User: A phenylalanine on a helix of my target, an SRPBCC family protein from a Candidatus Aenigmatarchaeota archaeon, lies amid the site for an 86-residue minibinder.

Target: MPSWVLEDDCLAPERYVRIVYSGPNPFSVYQSTFGILRRVLEIDPADYQERDFRWDISGDPRGFYVRALVEKKMDSRSVIHFEIIMQGNQPSDPSKNGNLTILIGAKLKTEYKLETPFQQSSLYRALLWIYNFFFYFRIRRGYIKICNDWISRLFAAYKAFLKLE

Starting binder: SQALMNRRLGLAKMAKKLLDKLARELEARGGDGEPDPRKAQRLFDASKAHYDDFERRDAAAKTLEEKIALIDDYYRKMKAEFEAFL

Co-folded model of the target and the binder:
């Protein structure tokens, strides 16, 4: 089905904010991530998904990589897609320090479905562009501000969990 | 503010319904060619003028009540432009 899709990084021009940690039990961040996301983003389990999960036990420290995704619907045509990437090394001895990098980012996606042949016409697209730029643009900017606030609160929550300043 | 965002979203929903009504009426008229490009250009120019005026007045407004009134006035003007395009 044809559609007009607009995507913007909430942190544009940057894609992520970064937290770097060296200390005990970095894997505990992954174990706590759904709780953090649920508290800050107020989502249900159905909105949360782990796309990639790798755990390398071939050596010590054990390497891990996790890519967590959250979908947060804003209205009938806009959704924010959060992405949390956690990569680090977890020693088998929990008393030893590991390391972790957390990347937090999000994109605002707006979609206009073009379902009929008329809706795919040059006339309809022109009207839709006028609607988007003269009515919906301020709404999209508002969603970006909300998204930035959510990312800032996630950043603070992860830092608090890790006892960082 | 949340109140301003809620008002903008409500009016954007109404504007989209107006757009869809306009699109159905234009489709029903059965035109085979492109619309007159000068008519489309005039709609864009009028829309931009209303938008620029709204932005200037919104920047000068000091109260929530003033800002809501400006959003409503802007919708009224844009609605008239879309209806005149038909």
């Amino acid at each position: 089905m044809p559609s007009w899709v607009l995507e913007d990084d909430c942190l544009a021009p940057e894609r992520y904010v970064r937290i770097v940690y060296s200390g005990p039990n970095p894997f505990s961040v992954y174990q706590s991530t759904f709780g953090i996301l649920r508290r800050v983003l107020e989502i249900d389990p159905a909105d949360y998904q782990e796309r990639d999960f790798r755990w390398d036990i071939s050596g010590d420290p054990r390497g891990f990589y996790v890519r967590a995704l959250v979908e947060k619907k804003m209205d009938s045509r806009s959704v924010i897609h959060f992405e949390i990437i956690m990569q680090g090394n977890q020693p088998s001895d929990p008393s030893k320090n590991g390391n972790l990098t957390i990347l937090i980012g999000a994109k605002l996606k707006t979609e206009y479905k073009l379902e009929t042949p008329f809706q795919q016409s040059s006339l309809y697209r022109a009207l839709l562009w006028i609607y988007n730029f003269f009515f919906y643009f301020r709404i999209r900017r508002g969603y970006i501000k909300i998204c930035n606030d959510w990312i800032s609160r996630l950043f603070a929550a992860y830092k608090a969990f890790l006892k960082l300043e | 503010s949340q109140a301003l965002m809620n008002r903008r979203l409500g009016l954007a929903k109404m504007a989209k319904k107006l757009l869809d009504k306009l699109a159905r009426e234009l489709e029903a008229r059965g035109g085979d060619g492109e619309p007159d490009p000068r008519k489309a250009q005039r709609l864009f120019d009028a829309s931009k003028a209303h938008y620029d005026d709204f932005e200037r007045r919104d920047a000068a407004a000091k109260t929530l009540e003033e800002k809501i009134a400006l959003i409503d006035d802007y919708y009224r003007k844009m609605k008239a432009e879309f209806e005149a395009f038909l």

What surrounds it?

Expert: That is target Phe134, in a hydrophobic stretch with Leu127, Ile130, Tyr131 and Phe135, bordered by Arg138. All three binder helices meet this stretch. Every structure and binding outcome here is computed rather than measured.

User: Would M5R+L43M bind better or worse than the starting design?

Expert: Far worse, by prediction. Binder Met5 in helix 1 lies against target Ile139 and Gly142, and binder Leu43 in helix 2 against target Ile130. The variant cannot be placed reliably; arginine's charge may suit that nonpolar patch poorly.

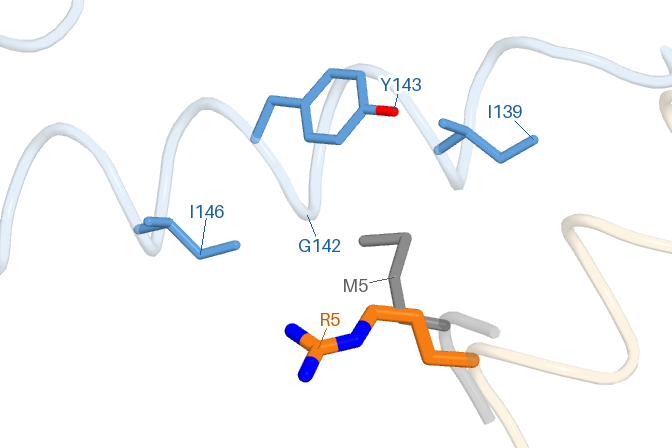
M5R near target Ile139, Gly142 and Tyr143, with the old side chain gray, the new orange and target residues blue. These views use one predicted model apiece and draw its polar contacts as dashes; only those that persist from model to model count as bonds in the text.

User: How does L19H+E55H change affinity?

Expert: It is predicted to fall sharply, with no dependable bound structure. Binder Leu19 in helix 1 touches target Leu127 and Leu128, while helix 2's Glu55 pairs with target Arg138. Polar, mostly neutral histidine probably replaces neither well.

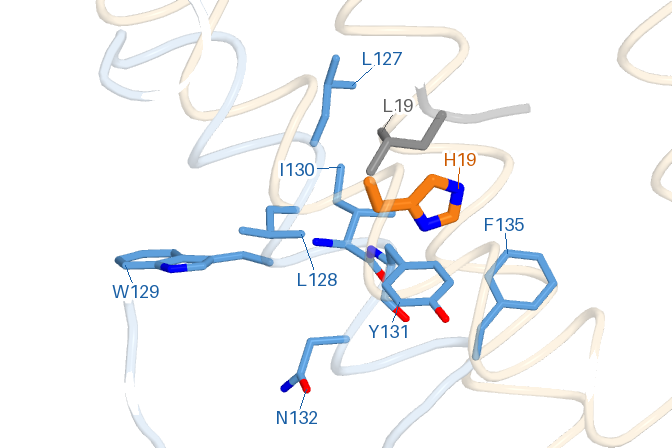
L19H with target Leu127, Leu128 and Tyr131.

User: After A15R+K16Y, does it bind more or less avidly?

Expert: Much less avidly, the prediction suggests. In binder helix 1, Ala15 faces target Tyr131 and Phe135, and Lys16 meets target Arg77 and Tyr131. The new arrangement is uncertain, but crowding may outweigh any relief of charge repulsion.

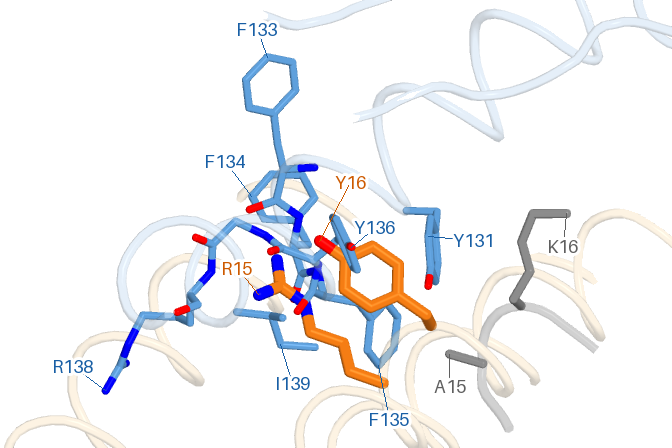
A15R+K16Y with target Tyr131, Phe134 and Phe135.

User: What consequence does L9R+D20A have?

Expert: Predicted binding becomes much weaker, and no clear placement emerges. In binder helix 1, Leu9 contacts target Asp75 and Ile139, and Asp20 grazes target Tyr124. Leucine's packing may matter more than offering target Asp75 an opposite charge.

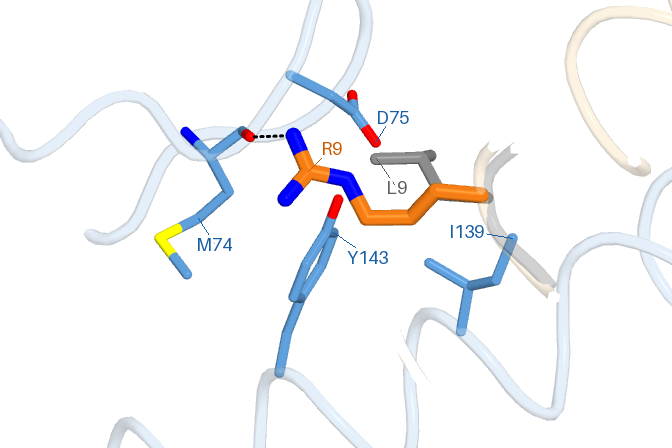
L9R with target Asp75, Ile139 and Tyr143.

User: Is D20I+E27M worse at binding?

Expert: Yes, far worse in the prediction. It replaces binder Asp20, near target Tyr124, and helix 1's Glu27, against target Phe118. Hydrophobic groups often suit aromatic neighbours, and without a trustworthy structure the loss is unexplained.

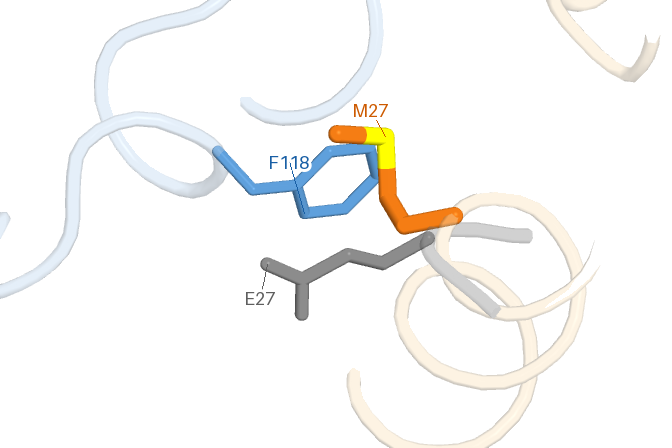
E27M with target Phe118.

User: Is binding preserved, improved or reduced following G10E+R76E?

Expert: Improved, as modelled, making this the best design so far. Neither binder position, in helices 1 and 3, steadily touches the target before or after. Elsewhere, binder Met5 gains target Tyr143 and binder Met78 gains target Phe134. Replacing glycine may steady the helix, or added negative charge may suit the target's arginines.

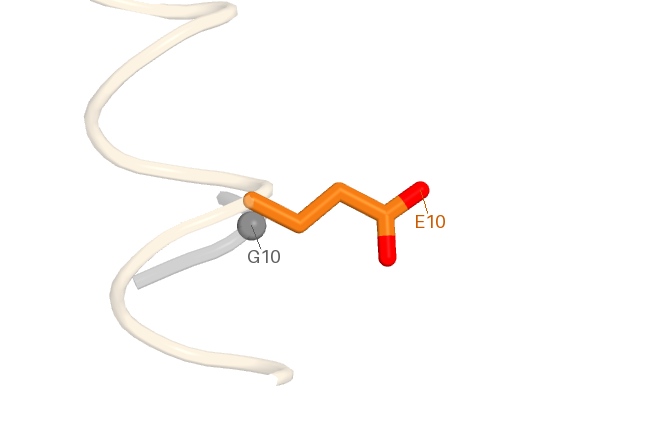
G10E, with no target residue close enough to draw.

User: Would adding M5Y+F85L make that design bind better or worse?

Expert: Far worse, by prediction. Binder Tyr5 keeps target Ile139 but loses Gly142 and Tyr143. In binder helix 3, Leu85 keeps target Leu127 but loses Leu123. Packing apparently thins at both ends of the site.

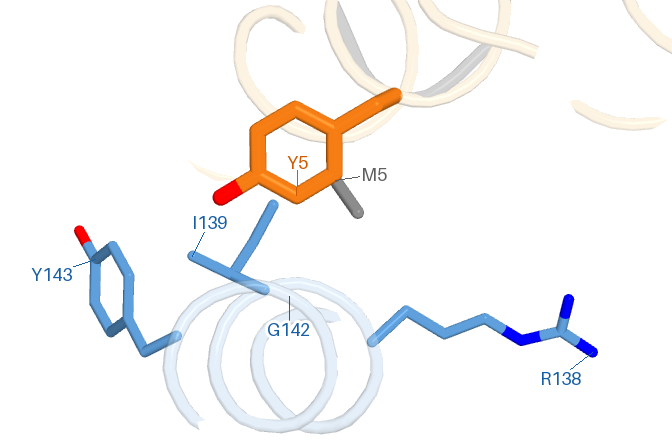
M5Y with target Ile139, Gly142 and Tyr143.

User: How does D58E+M78K change affinity?

Expert: The prediction lowers it. In binder helix 2, Glu58 retains the salt bridge to target Arg138. In helix 3, Lys78 still meets target Phe134 and Phe135, but burying a charge there is probably costly.

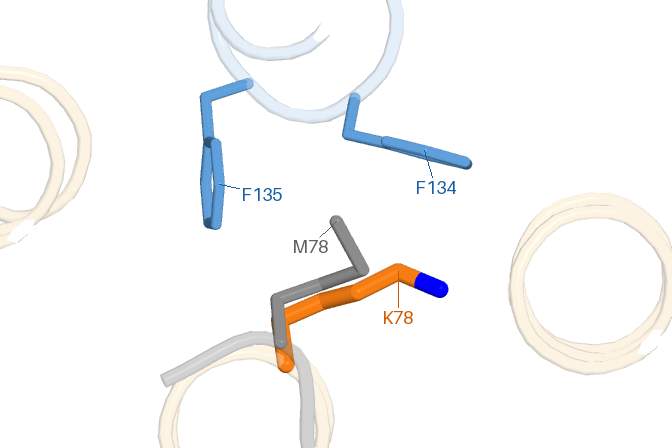
M78K with target Phe134 and Phe135.

User: After L19H+K48L, is binding more or less avid?

Expert: Much less avid, as computed, with no convincing complex. Binder Leu19 sits among target Leu127, Leu128 and Tyr131, and helix 2's Lys48 against target Phe134. Histidine in a hydrophobic patch is again the suspect, though it is not isolated.

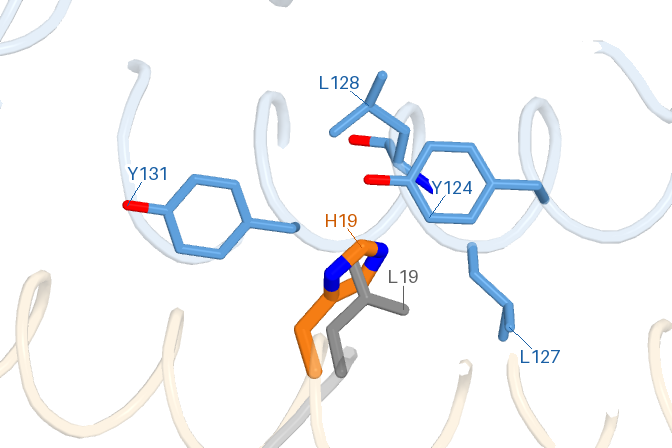
L19H with target Tyr124, Leu127, Leu128 and Tyr131.

User: What does M5Y+A15L do to binding?

Expert: Predicted binding becomes much weaker. Binder Met5 fits against target Ile139, Gly142 and Tyr143, and binder Ala15 against target Tyr131 and Phe135. The new contacts are unclear; tyrosine's hydroxyl or leucine's bulk could interfere.

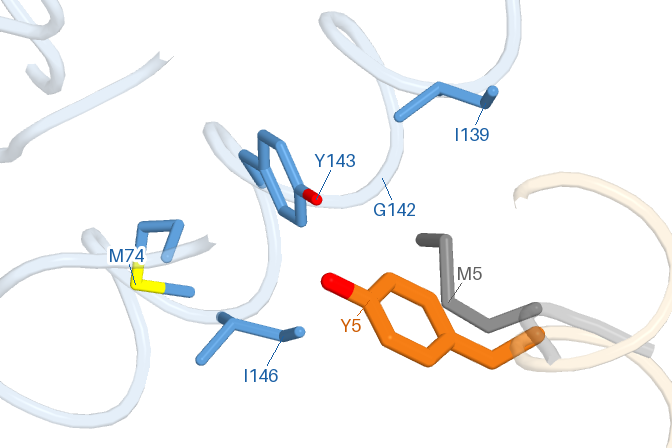
M5Y with target Ile139, Gly142 and Tyr143.

User: Is M5F+I68F worse than the best design so far?

Expert: No, it is predicted to bind better, and both substitutions carry forward. Binder Phe5 keeps methionine's contacts with target Ile139, Gly142 and Tyr143, which plausibly suit a ring without a hydroxyl. Binder position 68 in helix 3 has no steady target contact either way, but could help indirectly.

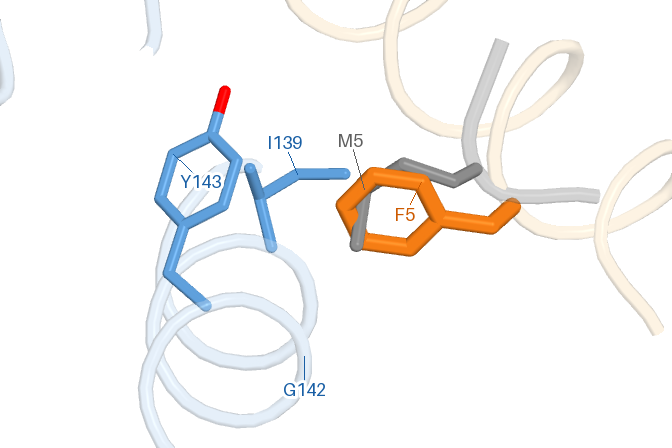
M5F with target Ile139, Gly142 and Tyr143.

User: Is binding preserved, improved or reduced after adding L11V+A40V?

Expert: Improved, by prediction, so this becomes the best design so far. In binder helix 1, Val11 settles against target Phe135, which leucine only brushes. In helix 2, Val40 skims target Leu123, Ala126 and Ile130, where alanine skims just Ile130. A snugger fit at either position may contribute.

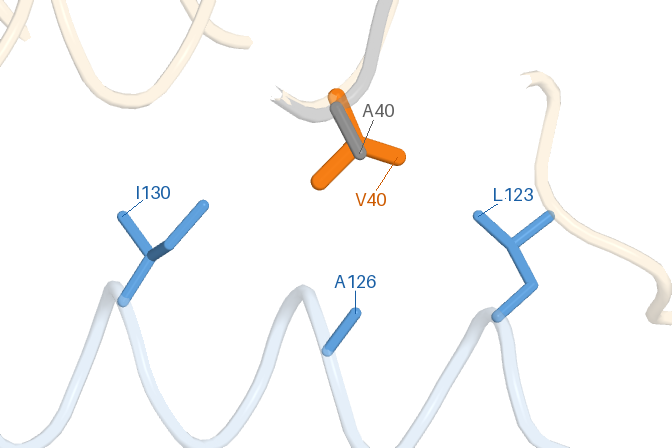
A40V with target Leu123, Ala126 and Ile130.

User: Would A15L+M78L bind better or worse than that?

Expert: Worse, as modelled. Binder Leu15 retains target Tyr131 and Phe135, but binder Leu78 loses target Phe134, and binder Leu19 loses target Tyr124. Leucine may be too bulky at 15 or too short at 78.

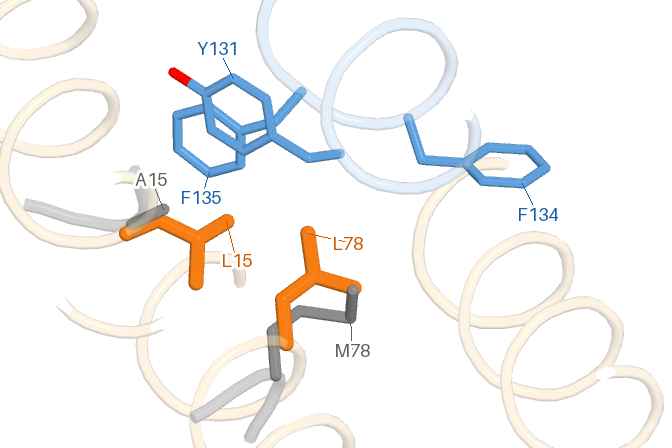
A15L+M78L with target Tyr131, Phe134 and Phe135.

User: How does D20Y+P35K change affinity?

Expert: It is expected to drop. Binder Asp20 now hydrogen-bonds to target Tyr124, whereas tyrosine only grazes target Arg77, Gln119 and Tyr124. In the binder's loop, Lys35 gives up proline's contacts with target Ser122 and Leu123, and Gly33 loses its backbone hydrogen bond to target Leu123. Either substitution could be responsible.

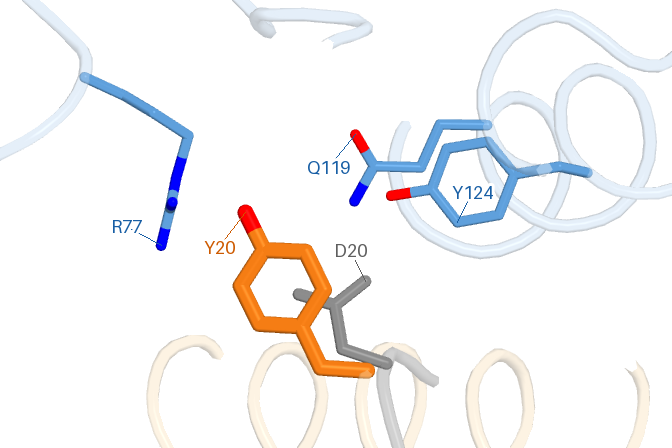
D20Y with target Arg77, Gln119 and Tyr124.

User: After L19V+K48A, does it bind more or less avidly?

Expert: Apparently neither; predicted binding is about the same, and the pair is not kept. Binder Val19 retains target Tyr131 but loses Tyr124, Leu127 and Leu128, while binder Ala48 still touches target Phe134. Binder Leu22 picks up target Leu127, perhaps compensating.

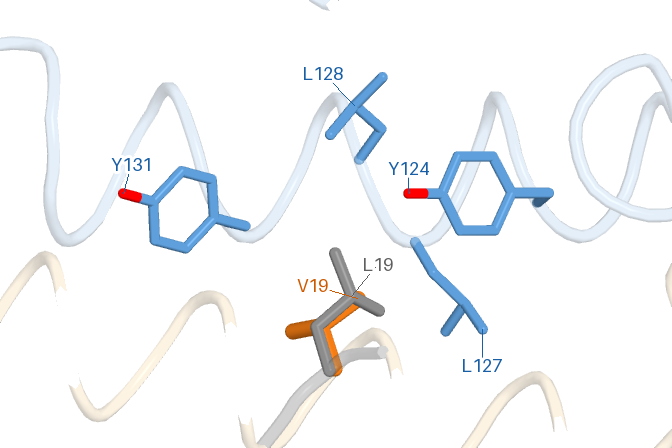
L19V with target Tyr124, Leu127, Leu128 and Tyr131.

User: What consequence does F5Y+A12L have?

Expert: Modelled binding becomes much weaker. Binder Ala12 in helix 1 touches target Phe135, and its backbone hydrogen-bonds to target Tyr131. The variant sits differently, with neither Leu12 nor Tyr5 steadily touching the target. Leucine may not fit, and the hydroxyl may again clash with the patch around target Ile139.

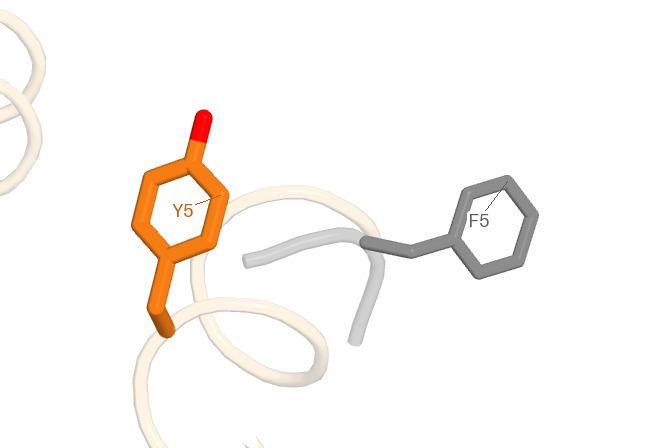
F5Y, with no target residue close enough to draw.

User: Is A15L+G33Y worse at binding?

Expert: Yes, it is predicted to be worse. In the binder's loop, Tyr33 rests against target Leu123 but loses glycine's backbone hydrogen bond to it. Binder Leu15 keeps target Tyr131 and Phe135, yet binder Val11 loses target Phe135, and binder Lys16 and Leu19 lose target Tyr124. Extra bulk may nudge helix 1 away.

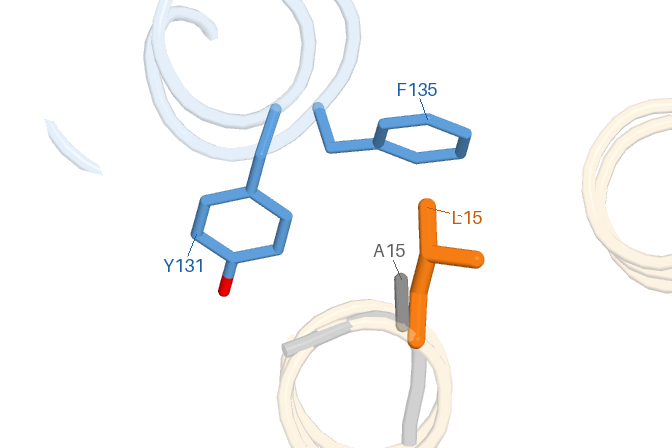
A15L with target Tyr131 and Phe135.

User: Which design is best overall, and what does this target want?

Expert: The best carries M5F+G10E+L11V+A40V+I68F+R76E and is predicted to bind far better than the start, with a confidently modelled interface.

Final binder: SQALFNRRLEVAKMAKKLLDKLARELEARGGDGEPDPRKVQRLFDASKAHYDDFERRDAAAKTLEEKFALIDDYYEKMKAEFEAFL

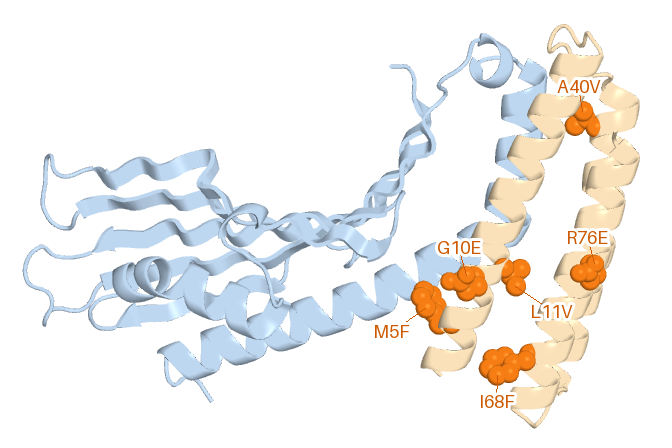
The final complex, with the target pale blue, the binder pale orange and side chains that differ from the start as orange spheres.

Substitutions come in pairs, so individual preferences are inferences. Along binder helix 1, the predictions favor phenylalanine at 5 against target Ile139, Gly142 and Tyr143, valine at 11 against target Phe135, and small residues at 12 and 15 beside target Tyr131 and Phe135. Aliphatic side chains suit binder positions 9 and 19.

They also favor keeping binder Phe44, Tyr51, Tyr74 and Met78 around target Phe134, and binder Phe85 against target Leu123 and Leu127. At the edges, the best design retains its Gly33 and Pro35 loop, Asp20 bonded to target Tyr124, and Glu55 paired with target Arg138.

On the binder, the predictions discourage tyrosine or arginine at 5, bulk at 12 or 15, histidine at 19, and positive charge at 9 or 78.